# Shaping a minibinder against a bacterial EVE domain-containing protein

The target is an EVE domain-containing protein from bacteria.

Target sequence: MARNYWLMKCEPTAYTIANLARDGSTSWEGVRNYQARNFMRDTMKVGDAVLFYASNAEPSGVTGIAKVSREAHPDHYAWKKGHKYFDPKSTKTDPIWHMVEISFVEQFPDTLPLSTLKATKALRNMMVTKKGSRLSIQPVTKAEFNIVVHLGRSAPASTDTPTH

Starting binder sequence: QDEPSKPFTEKERKEFEKFLKLLAKHADDKNIREAAEFLLKGLRAGYPGIENFIRDLYEENKDELIEKGLISKDGKFLQ

A model of the two together, with the target as the first chain:
């Protein structure tokens, strides 16, 4: 079976691609949208590729690549009273919410901004470029993934224009 | 599907660099201005394989620059 490709959103105030590089891997907890949960529970497999997307950032955009390293399992924070991810409807015998683990693959030299994604003709059907898409876990085609990765690798860090 | 991107000649590279600078400064759409800035960094760093993204941006946006008097209808730079 061919592997799947995903875009996963996280705010930099919560967790960054640099944090993932430091840690090697992380649990992806706290997803409380049913469609995003369904992607994790029903479709996502170990070895699937992930575009790590920094949301609510300046700029928002893709910062690197991860891979799914553990398939979906119950999000235990749903059972922890007082926690921000607590949900009394989710129980140990009938868990509603799930999480995966992702592992670090690559950090881009700089953020590939959402504005660049939106201006790229070949990415016009990519879910993240469309108005109104707020889903934190989104499917990405193989072609879209490859384009984003190539663009993400294409700019040096540093902000200075080279001397000619 | 996977056709190699044709590398720019040195002349083309210089011309597209000028185009991206004009687009980054003058395009009405903020996304297009910011995309031009991003691609300019890659072009200056010599990253291979971005040529078709730059060609697409040119074809989609050249008419705006013509209308603004920054390039001629035959693609010559006027500034």

Every structure and every effect on binding here is a computational prediction, and none has been measured.

## The second helix and the loop after it

Problem: What happens when binder Phe38 goes to Tyr and Tyr47 to Ser?

Solution: The modelled interface improves, and this candidate becomes the running best. In the binder's second helix, Tyr38 keeps the ring's contacts with target Leu112, Pro113, Thr116 and Ala155, and adds hydrogen bonds to the backbone of Leu151 and Ala155. In the loop, Ser47 gives up target Arg153 but stays against Ser154. The new hydroxyl at 38 may explain the gain, though the swaps are not separated.

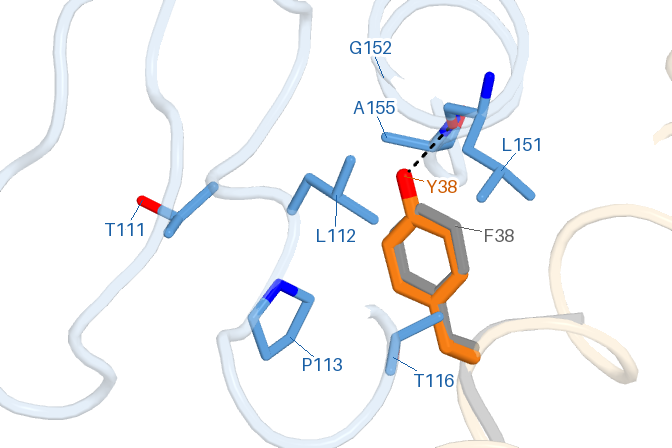
Phe38 to Tyr near target Leu112, Pro113, Thr116, Leu151 and Ala155, with the old side chain gray, the new one orange and target residues blue. The close-ups each come from a single predicted structure, whose polar contacts are dashed; the text goes by what most predictions agree on, which may be fewer bonds.

Problem: How does the binder respond to Gly49 to Thr in that loop?

Solution: Predicted affinity is lower, so Gly49 stays. Its backbone hydrogen-bonds to target His150, whereas threonine only grazes His150 and Ser154, although binder Ile50 gains contact with Ser154. A branched side chain may disturb the loop's shape.

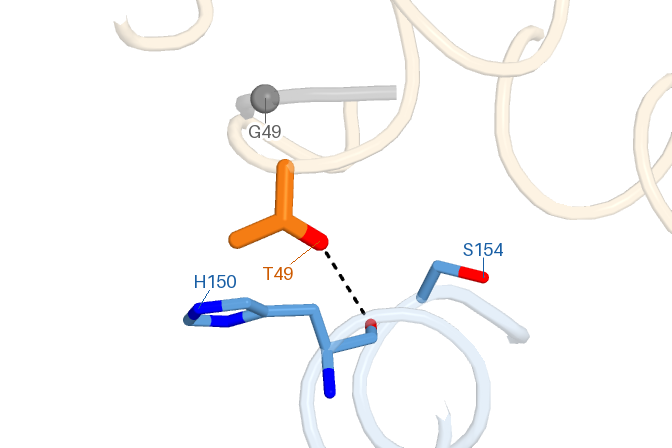
Gly49 to Thr beside target His150 and Ser154.

Problem: What follows from binder Gly42 to Ala with Glu67 to Lys?

Solution: The pair is predicted to boost binding, and both swaps join the running best. Gly42 hardly reaches target Ser154, while Ala42 rests against Ser154 and Ala155. Binder Lys41 loses target Pro156, and position 67 has no lasting target contact either way. A methyl group that fills a gap and steadies the helix is a plausible cause, but Lys67 could contribute.

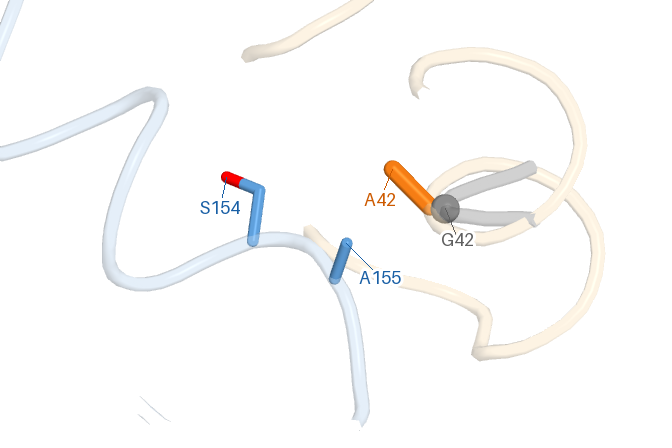
Gly42 to Ala next to target Ser154 and Ala155.

## The loop and the third helix

Problem: How does a candidate with Ser47 to Ile and Glu60 to Asp compare?

Solution: It is a much poorer predicted binder and is dropped. In the running best, Ser47 hydrogen-bonds to the backbone of target Ser154; isoleucine keeps the contact without the bond. The shorter Asp60, in the third helix, scarcely reaches target Lys121. Binder Tyr38 and Lys41 gain target Pro156, but Pro48 loses its backbone bond to target His150. Either swap could be responsible.

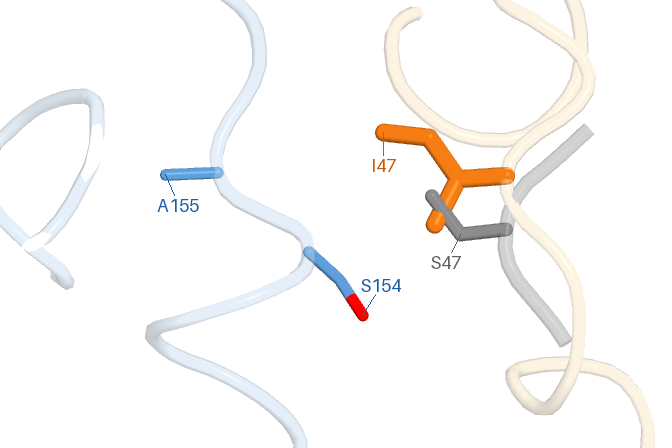
Ser47 to Ile near target Ser154 and Ala155.

Problem: What is the effect of binder Leu39 to Pro with Ile50 to Val?

Solution: The modelled interface deteriorates sharply, and neither swap is kept. Leu39 only brushes target Leu151, as Ile50 does His150 and Ser154, yet the candidate cannot be placed reliably on the target. Proline within a helix breaks backbone hydrogen bonding, so damage to the binder's fold is a reasonable suspicion.

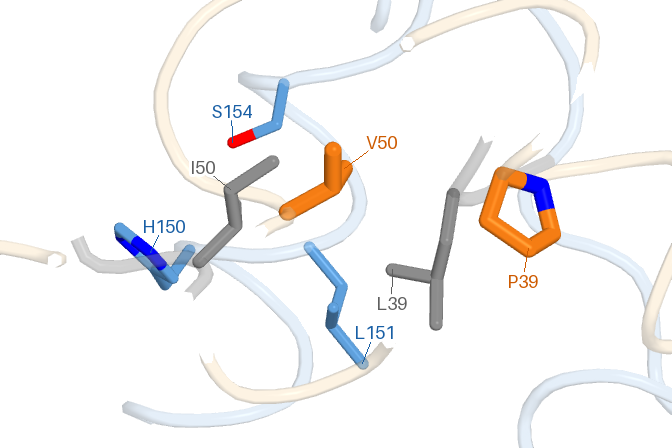
Leu39 to Pro and Ile50 to Val near target His150, Leu151 and Ser154.

## The amino terminus

Problem: What does binder Asp2 to Met do?

Solution: The modelled interaction gets stronger, and Met2 enters the running best. Aspartate has no consistent target contact, while methionine lies against target Ile147 and His150. A flexible, nonpolar side chain probably suits this patch better than a short, charged one.

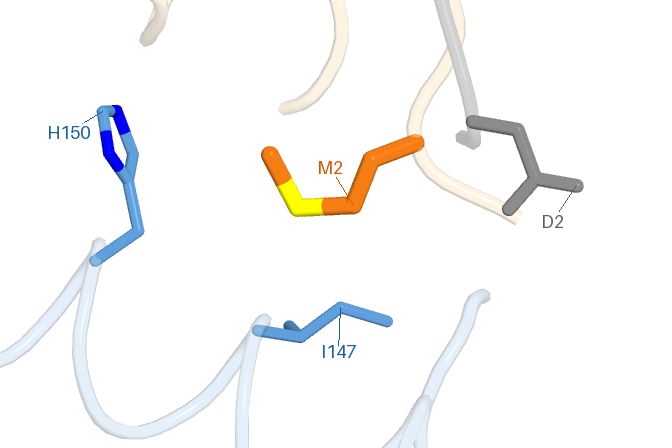
Asp2 to Met beside target Ile147 and His150.

## Facing target Thr116, Ala119 and Thr120

Problem: How does Leu57 to Tyr in the binder's third helix fare?

Solution: Predicted affinity is far lower, so Leu57 remains. Both residues only skim target Ala119, and the changes appear elsewhere. Binder Ile32 loses target Ala119, Tyr38 loses packing with Leu151, and Ala42 loses Ser154, while Tyr38 and Lys41 gain Pro156. The larger ring may shift how the binder sits.

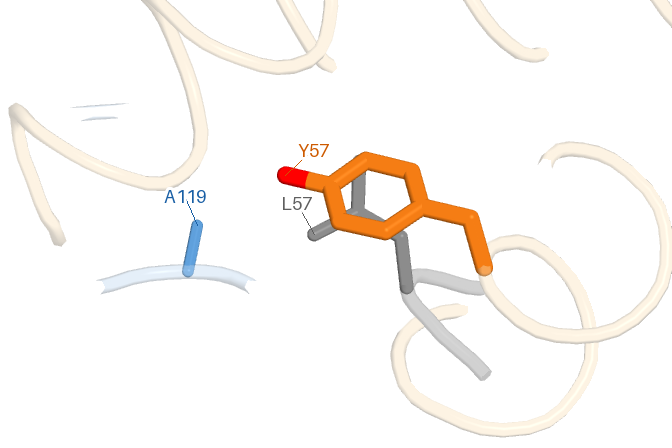
Leu57 to Tyr near target Ala119.

Problem: What comes of binder Ile32 to Met with Phe53 to Trp?

Solution: These swaps are predicted to diminish binding greatly and are discarded. Ile32 normally meets target Ala119, and Phe53 nestles among Thr120, Ile147 and Leu151. The candidate has no dependable bound arrangement. Tryptophan may be too large for that site, but Met32 could share the blame.

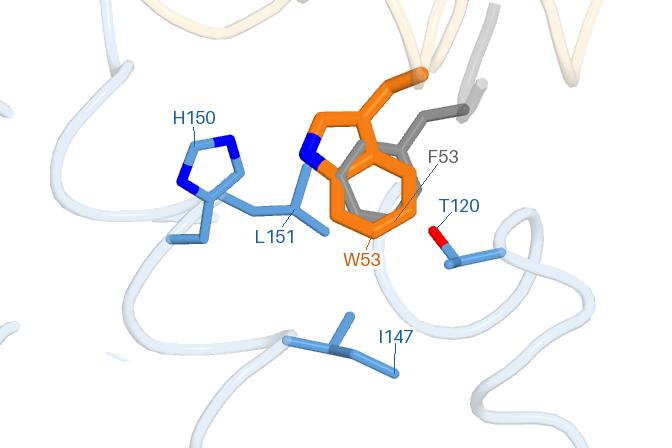
Phe53 to Trp among target Thr120, Ile147, His150 and Leu151.

Problem: What happens with binder Ala35 to Met?

Solution: The modelled interaction gets much weaker, and Ala35 is retained. Methionine keeps alanine's contact with target Thr116 and also reaches Ala119. However, binder Tyr38 loses packing with target Leu151, Ala42 loses Ser154, and Pro48's backbone bond moves from His150 to Ser154. The extra length seems to gain a local contact at the expense of the overall fit.

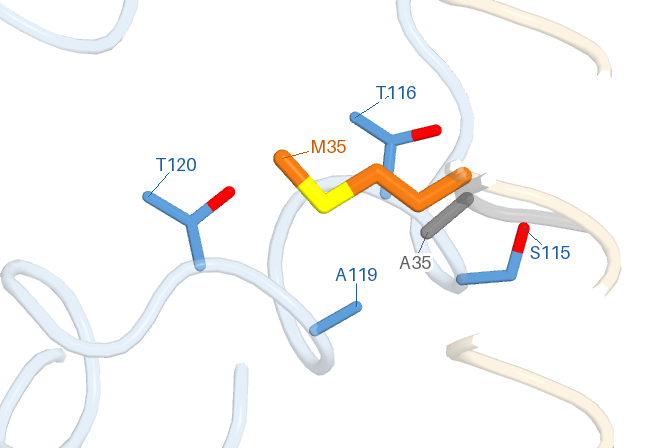
Ala35 to Met near target Ser115, Thr116, Ala119 and Thr120.

## Around target Ser115 and His150

Problem: How does the pairing of binder Glu34 to Gln and Gly49 to Pro turn out?

Solution: This candidate is a poorer predicted binder and is set aside. Gln34 preserves the hydrogen bond to target Ser115, and Pro49 preserves the backbone bond to His150. Binder Phe53 gains contact with His150, but Pro48 loses its bond there. As with Thr49, the loop may miss glycine's flexibility, although the lost charge at 34 could also matter.

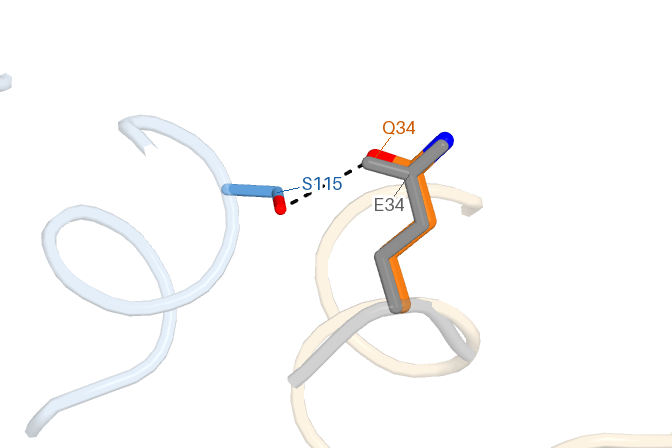
Glu34 to Gln beside target Ser115.

Problem: What changes with binder Met2 to Phe?

Solution: Predicted affinity is about level, so the running best keeps Met2. Phenylalanine holds on to target His150 but not Ile147. The position appears to tolerate either nonpolar side chain.

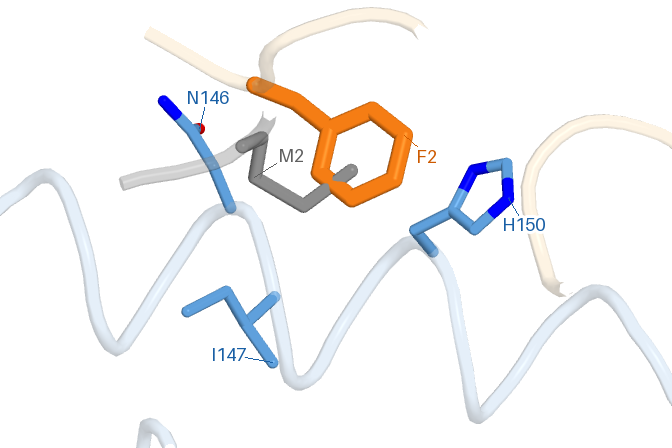
Met2 to Phe near target Asn146, Ile147 and His150.

## Along the two helices

Problem: Where do binder Ala35 to Arg and Lys41 to Arg lead?

Solution: The modelled interface deteriorates severely, and the running best stands. Ala35 sits against target Thr116, while Lys41 only glances off Asp110, Ala155 and Pro156. No trustworthy pose emerges for the candidate. Crowding at 35 would agree with the Met35 result, though Arg41 is not tested alone.

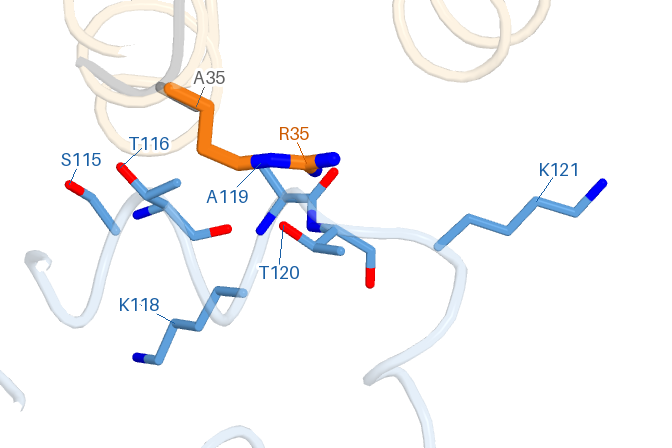
Ala35 to Arg, laid onto the earlier design's pose, near target Ser115, Thr116, Ala119 and Thr120.

Problem: What do binder Phe53 to Tyr and Asp56 to Tyr bring?

Solution: They are predicted to diminish binding steeply, and neither carries forward. The candidate's placement is too uncertain to read contacts from. Tyr53 would bring a hydroxyl to the largely nonpolar site at target Ile147 and Leu151, and Tyr56 removes a negative charge beside target Lys121. Either could be costly.

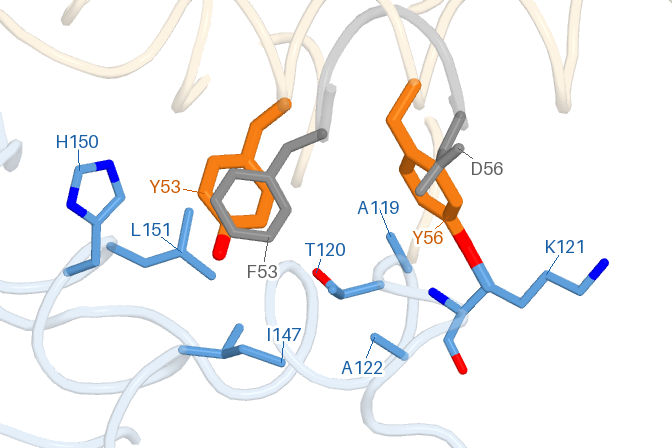
Phe53 to Tyr and Asp56 to Tyr near target Thr120, Lys121, Ile147 and Leu151.

Problem: What is the result of binder Asn31 to Gln with Ala42 to Gln?

Solution: Predicted affinity is much lower, so both swaps are rejected. Asn31 ordinarily touches target Ser115 and Lys118, and Ala42 fits against Ser154 and Ala155. With both lengthened, the binder finds no convincing position. Crowding is possible, but its source is unresolved.

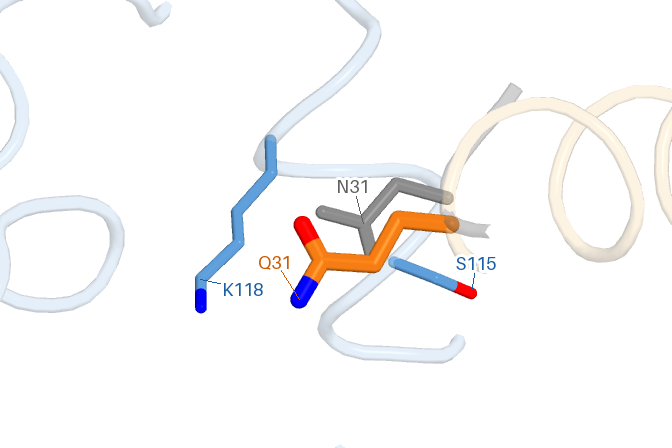
Asn31 to Gln beside target Ser115 and Lys118.

## Facing target Leu112 and Leu151

Problem: How does the binder fare with Tyr38 to Phe and Ala42 to Phe?

Solution: The modelled interaction gets far weaker, and the running best is unchanged. Phe38 keeps target Leu112, Pro113 and Thr116 but loses Ala155 and Leu151, including the backbone bond. Phe42 extends to target Pro156. Binder Glu60 gains a salt bridge to target Lys121, while Asp56 loses Lys121 and Pro48 loses its His150 bond. Since Phe38 reaches Leu151 and Ala155 in the starting design, the bulk at 42 may be displacing it.

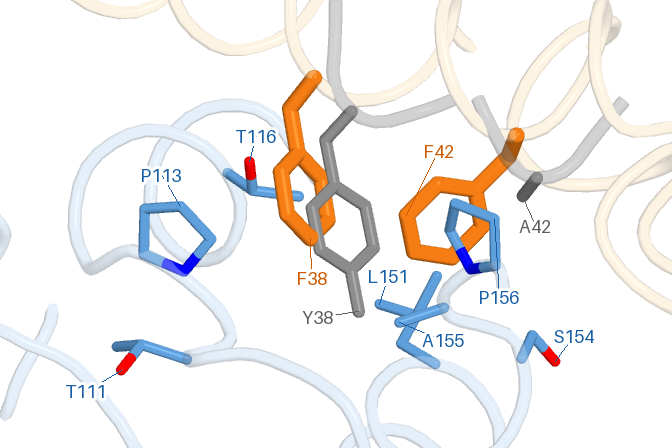
Tyr38 to Phe and Ala42 to Phe near target Pro113, Thr116, Leu151, Ser154, Ala155 and Pro156.

Problem: What about binder Tyr38 to Arg with Glu60 to Arg?

Solution: This is a far poorer predicted binder, and it is not kept. Arg38 hydrogen-bonds to the backbone of target Thr111 and Leu151 but lacks the ring's packing with Leu151 and Ala155. Arg60 bonds to the backbone of target Ala119, yet forfeits Glu60's salt bridge to Arg124 and puts positive charge beside Lys121. Binder Ala35, Ala42 and Pro48 also lose contacts. The new bonds apparently cannot offset these losses.

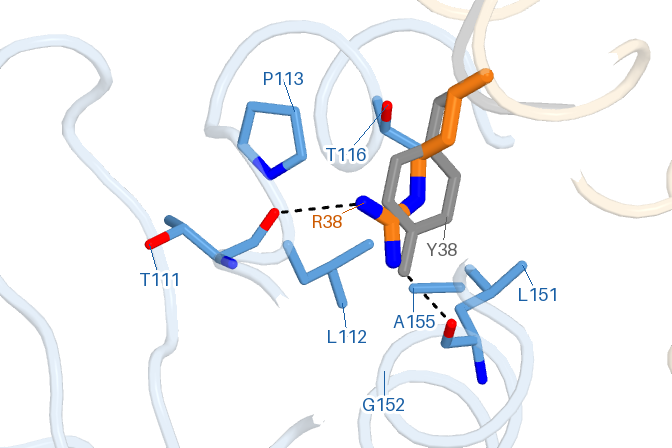
Tyr38 to Arg among target Thr111, Leu112, Pro113, Thr116, Leu151 and Ala155.

## The whole interface

The best design overall carries Asp2 to Met, Phe38 to Tyr, Gly42 to Ala, Tyr47 to Ser and Glu67 to Lys. It is a far better predicted binder than the start, with a confidently modelled interface.

Final binder sequence: QMEPSKPFTEKERKEFEKFLKLLAKHADDKNIREAAEYLLKALRAGSPGIENFIRDLYEENKDELIKKGLISKDGKFLQ

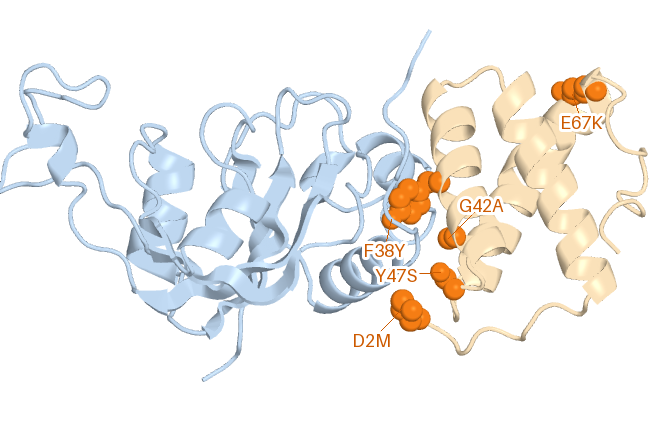
The final complex, with the target pale blue, the binder pale orange and side chains that differ from the start as orange spheres.

The predictions favor aromatic rings at the binder's center: Tyr38 against target Leu112, Pro113 and Thr116, bonded to the Leu151 backbone, and Phe53 against Thr120, Ile147 and Leu151. They favor small alanines at binder 35 and 42, and a nonpolar residue at 2 to meet target His150.

Around these, the favored binder keeps Ser47, Pro48 and Gly49 for hydrogen bonds to target Ser154 and His150, Asn31 and Glu34 at Ser115, and acidic Asp56 and Glu60 facing the target's Lys121 and Arg124 patch.

The predictions argue most directly against extra bulk at binder 35 and 57 and against threonine at 49. Evidence from paired swaps also cautions against large residues at 42, bigger rings at 53, proline inside the second helix, and arginine at 38 or 60.